Minibinder design against an Aquitalea nucleotidyltransferase family protein

A tryptophan on one of the target's helices was the landmark of this site, with aromatic and aliphatic side chains of the binder gathered around it. The target was a nucleotidyltransferase family protein from Aquitalea, possibly a single domain of it. The binder had 88 residues, forming three helices and a short C-terminal tail. All structures and changes in binding described here were computed, and none was measured at the bench.

Target sequence: MQSNALSLTAEQGVLLDRLDAILSAHPLLSPLLTYLEDVAPDCWLAAGAVRAAVWDHLHGYSPSLPAEIDIVYHATALDAADFEAELEHSLRGRFSQVSAWDIVNQATVHRWIAEATGKHWPPFISLLAALESWPETATAVAVRRSGCSLELIAPFGLDDLFAGVLRHNPARASVAVFHQRVTDKGWLHRWPDLIWHNGT

Starting binder: GKEDVKRLEKYRDRTADYLQRFLDKVNSPASGLSDEKKADYENKAKLFIDQLDDILNKAKADPDSEDLKKQVEEKLLFIVLIFLFPFQ

Backbone model:
Amino acid sequence: MQSNALSLTAEQGVLLDRLDAILSAHPLLSPLLTYLEDVAPDCWLAAGAVRAAVWDHLHGYSPSLPAEIDIVYHATALDAADFEAELEHSLRGRFSQVSAWDIVNQATVHRWIAEATGKHWPPFISLLAALESWPETATAVAVRRSGCSLELIAPFGLDDLFAGVLRHNPARASVAVFHQRVTDKGWLHRWPDLIWHNGT
Amino acid sequence: GKEDVKRLEKYRDRTADYLQRFLDKVNSPASGLSDEKKADYENKAKLFIDQLDDILNKAKADPDSEDLKKQVEEKLLFIVLIFLFPFQ
């Protein structure tokens, strides 16, 4: 029996190098990643901004200014409200062209789900565990700068992201949530080459 | 029964309150969002709360229906995940 582990690891390494190149050339996200490494090294750039940078690149578009930038971290002993407010204030001052920042401690998401709906989710024990719950496989990516390297958390890998595939992750979000998000975000209009995977 | 439906009404009110706090943030001058995006959030929030209230009213009229209670629970989570989940 021959193992395919090396080819799978090498393929993900190629996609990570492509992501690093896209983000390093990005006029907003490159300096943002450098700034976060300096002022908030436990925070990761995630989700929509990363996804948009890749999909813009795949479509030959110039990099666009994201309407919202998602930043995630995981801290069990931090007073999240003060930290998030202070970081957002500094980000707004440094990157004034960005309209909206969403800085969220993934360690405490279960608390506000329970407060709002009565639904009891187990606490996410890590950022990886949190991203495993996100509604689309291509959305479940987080990156941070570490010296010359780009660090990645991507529980579903980078294949769907670089293939332009919209694939539902059913772990925590229903297909109705997935469909509503595709419609609301207008992804297929902005990026017409995306493939909506309807799962059969 | 009736006690389950009262519990669901409590979570309807909490979800609506959480959603209103989100809308207040969206409508703040500091948000930077366009008027079109603000209106879109407001219209969808009203639509989804109206849908939740329709299902909940049916459950109040038939408090032993497990299917109606499940539909309320699913709609609550749907609203929270659409508006309040920590990624976009």

Each design carried one mutation and was compared with the parent sequence, the best binder up to that point.

K44→Y replaced a lysine in the binder's second helix that lay against target D184 and formed a salt bridge with it. The design came out behind in the prediction. Tyrosine still touched D184 but offered no positive charge, which probably explained the drop. Binder Q88 also lost a backbone hydrogen bond to target D70.

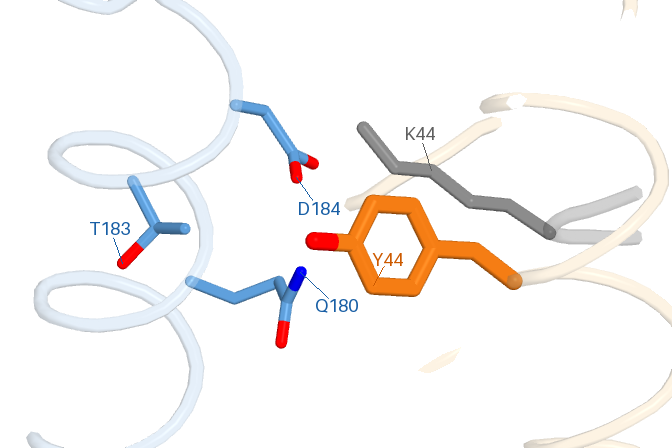
K44→Y beside target Q180, T183 and D184, with the old side chain in gray, the new one in orange and target residues in blue. The close-ups each come from a single predicted structure, whose polar contacts are dashed; only those that persist from model to model count as bonds in the text.

F78→H altered the binder's third helix, where phenylalanine rested on target A176, V177 and Q180. Computed binding went down sharply. Histidine reached only V177, and its smaller, more polar ring seemed a poor cover for this largely nonpolar helical face.

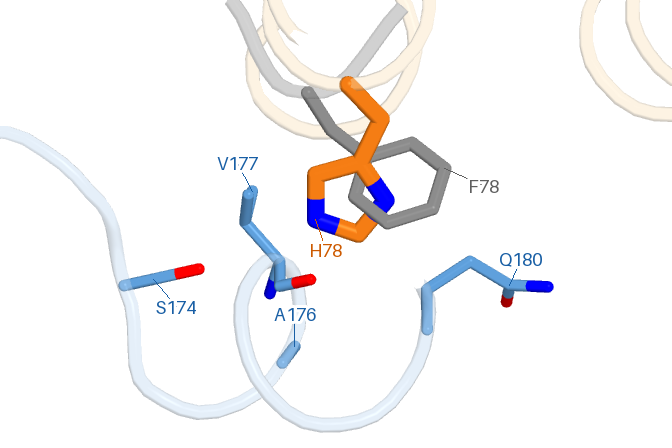
F78→H with target S174, A176, V177 and Q180.

F78→A removed the ring from that same patch of target A176, V177 and Q180. It was predicted to destabilize the complex severely. Alanine only grazed V177, presumably leaving the surface uncovered.

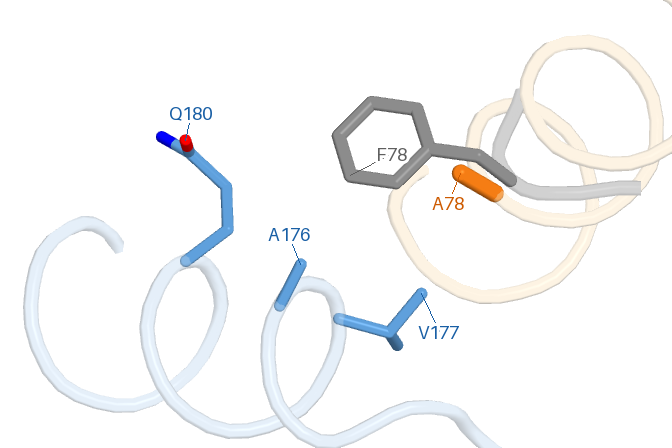
F78→A with target A176, V177 and Q180.

In the binder's tail, F85→I changed a residue that sat against target W112 and W121. The prediction was essentially unchanged. Isoleucine kept W112 and exchanged W121 for I113, apparently an even trade of hydrophobic contacts. The parent sequence was retained.

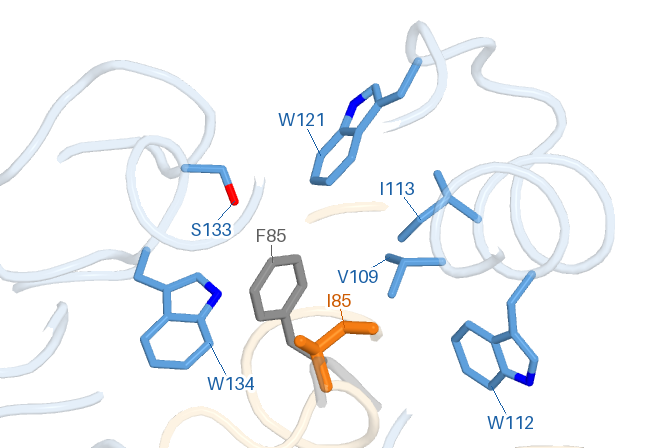
F85→I among target W112, I113, W121 and W134.

F78→L put an aliphatic side chain where the ring had met target A176, V177 and Q180. This design was far inferior by the score. Leucine held only V177, and binder I82 lost its own contact with that valine. Hydrophobicity alone did not appear to be enough.

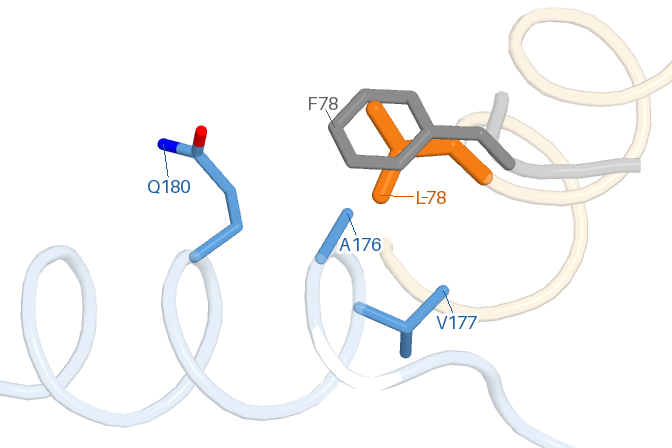
F78→L with target A176, V177 and Q180.

V80→W enlarged a third-helix residue that nestled against target W112 and T117. Computed binding fell. The tryptophan touched A116 instead of either original partner, while binder R14 picked up target E115. The indole was probably too bulky for the space that valine had filled.

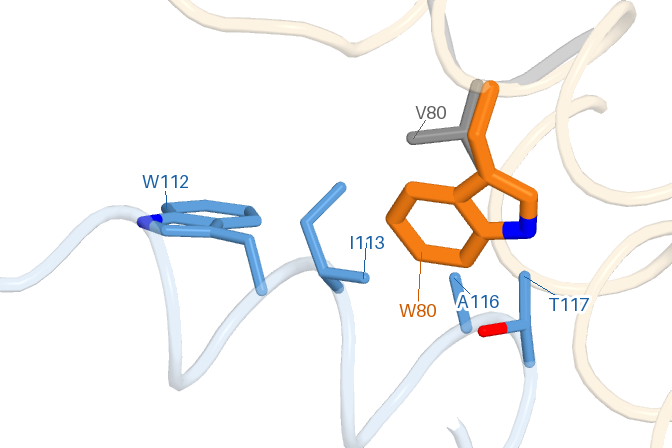
V80→W near target W112, I113, A116 and T117.

F85→W placed a larger ring at the tail position that touched target W112 and W121. The design came out ahead in the prediction and became the parent sequence. Tryptophan gave up W112, kept W121 and reached S133 and W134, and binder R14 gained a contact with target A116. The broad indole probably spanned this aromatic hollow more fully than phenylalanine or isoleucine had.

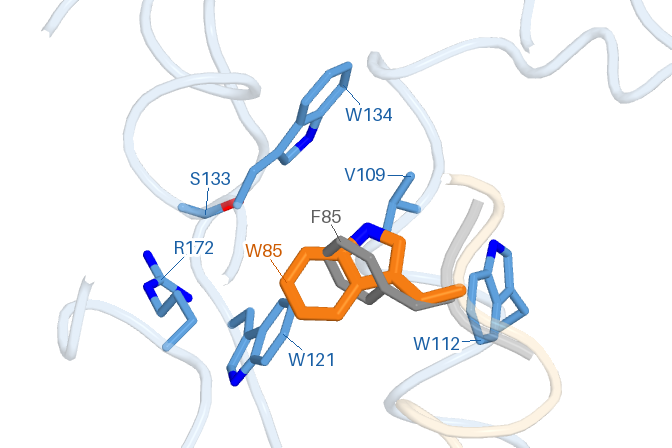
F85→W among target W112, W121, S133 and W134.

On the new parent, F78→Y added a hydroxyl to the ring lying on target A176, V177 and Q180. The predicted result was a large loss of binding. Tyrosine kept A176 and V177 but hydrogen-bonded to Q180 instead of packing against it, and binder R14 left target A116. Accommodating the hydroxyl may have upset a close fit, though these modest changes did not fully explain so steep a drop.

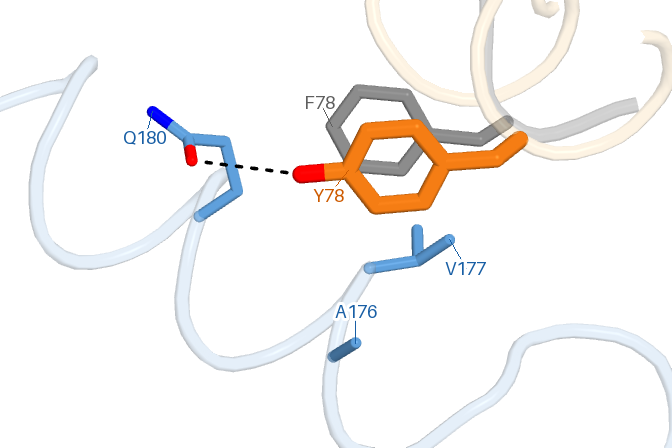
F78→Y with target A176, V177 and Q180.

T15→I replaced a threonine in the binder's first helix that hydrogen-bonded to the backbone of target A116. It was predicted to destabilize the complex. Isoleucine leaned on A116 but had no hydroxyl to make the bond, the likeliest cause. Binder R14 also shifted from target A116 to E115, and binder W85 lost target S133.

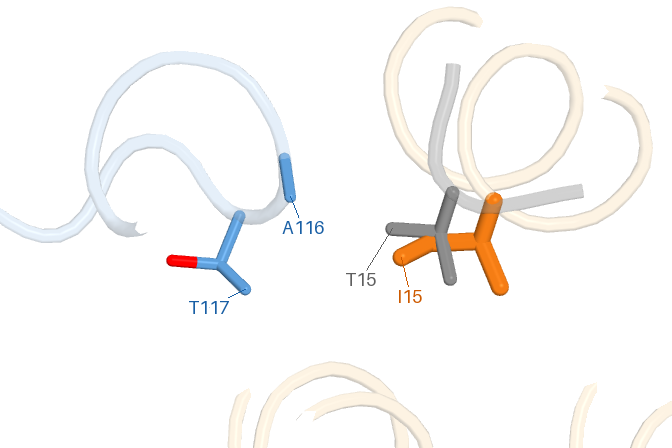
T15→I beside target A116 and T117.

F78→L was tested again, now alongside W85, in place of the ring covering target A176, V177 and Q180. It came out far behind in the prediction. Leucine reached A176 as well as V177 this time, but still missed Q180, and binder I82 again lost V177. No replacement at position 78 had preserved the packing against Q180, which suggested that the flat, nonpolar ring mattered there.

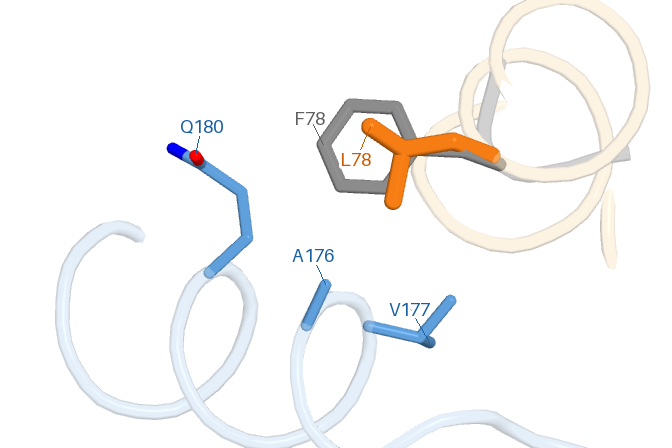
F78→L in the W85 background, with target A176, V177 and Q180.

Y11→N shortened a first-helix residue that lay over target T117 and G118. Computed binding stayed about level, and the mutation was not kept. Asparagine still touched T117 and hydrogen-bonded to its backbone, while binder T15 gained a main-chain hydrogen bond with target A116. These polar contacts may have offset the lost ring.

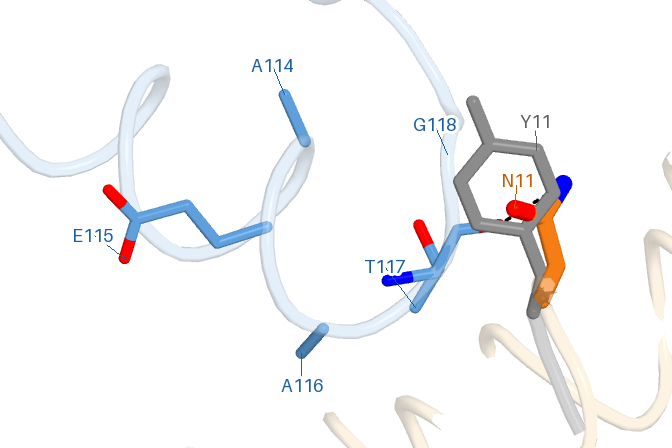
Y11→N near target A116, T117 and G118.

L76→Q made a polar residue of a third-helix leucine that touched target T117. By the score it was on a par with the parent sequence, which stayed in place. Glutamine hardly reached T117, so that contact probably contributed little.

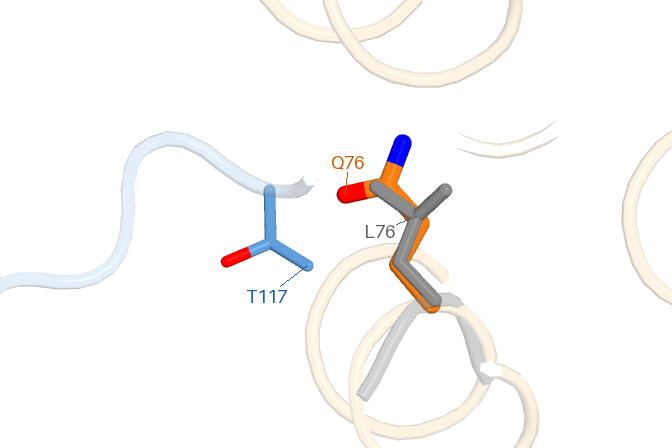
L76→Q beside target T117.

G32→K added a side chain in the loop between the binder's first two helices, where glycine had only brushed target S99. Computed binding went up, and this became the parent sequence. Lysine hydrogen-bonded to the backbone of target S96 and settled against S99, to which its main chain also formed hydrogen bonds. Binder K25 gained a salt bridge with target E88, and binder L33 and Y41 engaged target E68, although binder L81 lost target A173. Replacing the flexible glycine may have steadied the loop and drawn its neighbors onto the target.

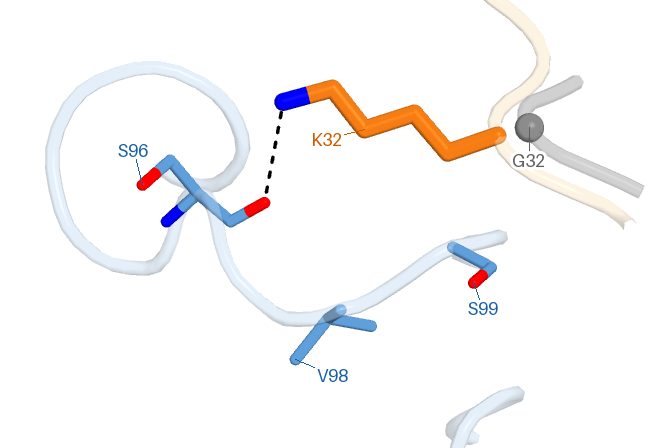
G32→K with target S96, V98 and S99.

Q88→K changed the binder's C-terminal residue, which hydrogen-bonded to target R51 and D70 through its backbone and to E68 and K185 through its side chain, while resting on E68 and D70. The prediction barely moved, so glutamine stayed. Lysine formed a salt bridge with target D102 and a backbone hydrogen bond to K185, apparently exchanging one polar network for another of similar worth.

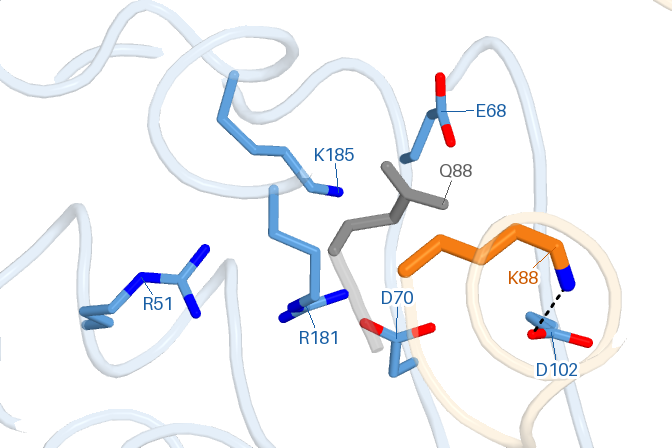
Q88→K among target R51, E68, D70, D102 and K185.

R14→N removed a charge from the binder's first helix, where arginine touched target A116. The design came out level with the parent sequence and was not carried forward. Asparagine kept A116 and hydrogen-bonded to the backbone of target E115. Binder K25 and Q88 gained hydrogen bonds to target W101 and K185 respectively, while Q88 stopped packing against target E68. The arginine's charge seemed dispensable.

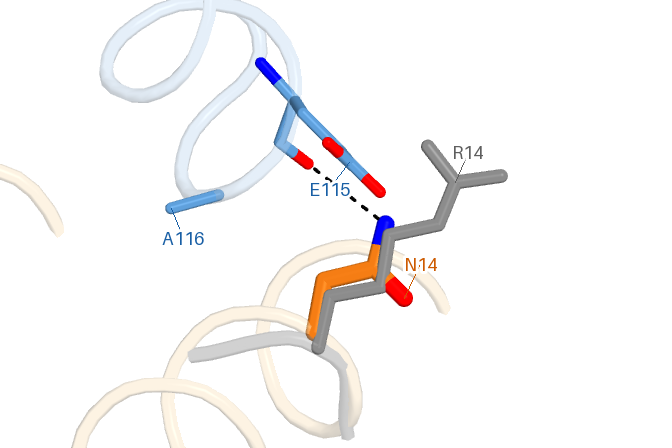
R14→N beside target E115 and A116.

K25→M replaced the first-helix lysine that formed a salt bridge with target E88. The design was inferior by the score. Methionine found no stable partner, and the nearby binder loop lost hydrogen bonds from A30 to target R92 and between the main chains of K32 and target S99. Binder Y18 left target W112, while binder L81 and P86 gained target A173 and W112 respectively. The salt bridge had probably helped anchor this edge of the interface.

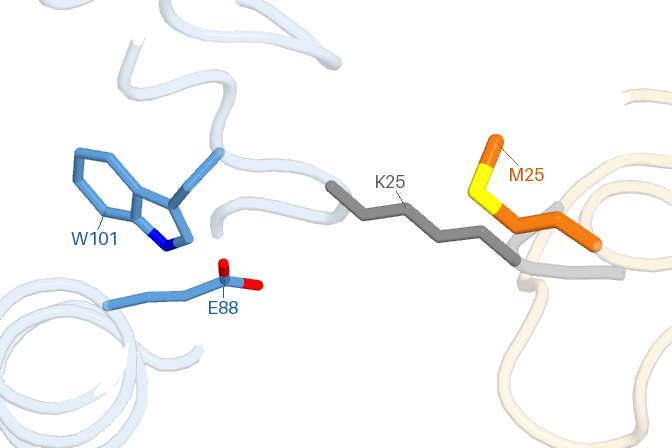
K25→M with target E88 and W101.

The best design overall was G32→K/F85→W, which was superior to the starting binder by the score and had a confidently predicted interface.

Final binder: GKEDVKRLEKYRDRTADYLQRFLDKVNSPASKLSDEKKADYENKAKLFIDQLDDILNKAKADPDSEDLKKQVEEKLLFIVLIFLWPFQ

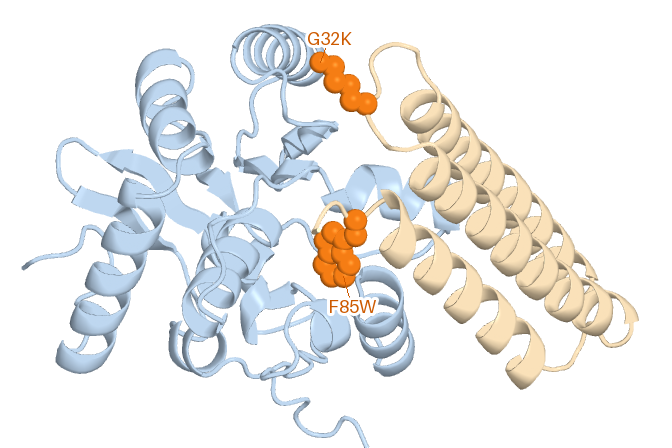
The final complex, with the target in pale blue, the binder in pale orange and the side chains that differ from the start as orange spheres.

Above all, the predictions favored phenylalanine at binder position 78, against target A176, V177 and Q180. Smaller, aliphatic and more polar replacements, even tyrosine, all carried large predicted penalties. They also favored tryptophan at binder 85, by target W121 and W134, and a compact valine at binder 80, by target W112 and T117. Around this core, they preferred lysines at binder 25 and 44 to pair with target E88 and D184, threonine at binder 15 to bond with the target A116 backbone, and lysine over glycine at binder 32, beside target S96 and S99. Binder positions 11, 14, 76 and 88 each tolerated the polar substitution tried. The changes to avoid, by these predictions, were replacing F78, adding bulk at position 80, and trading the salt bridges or the T15 hydrogen bond for hydrophobic side chains.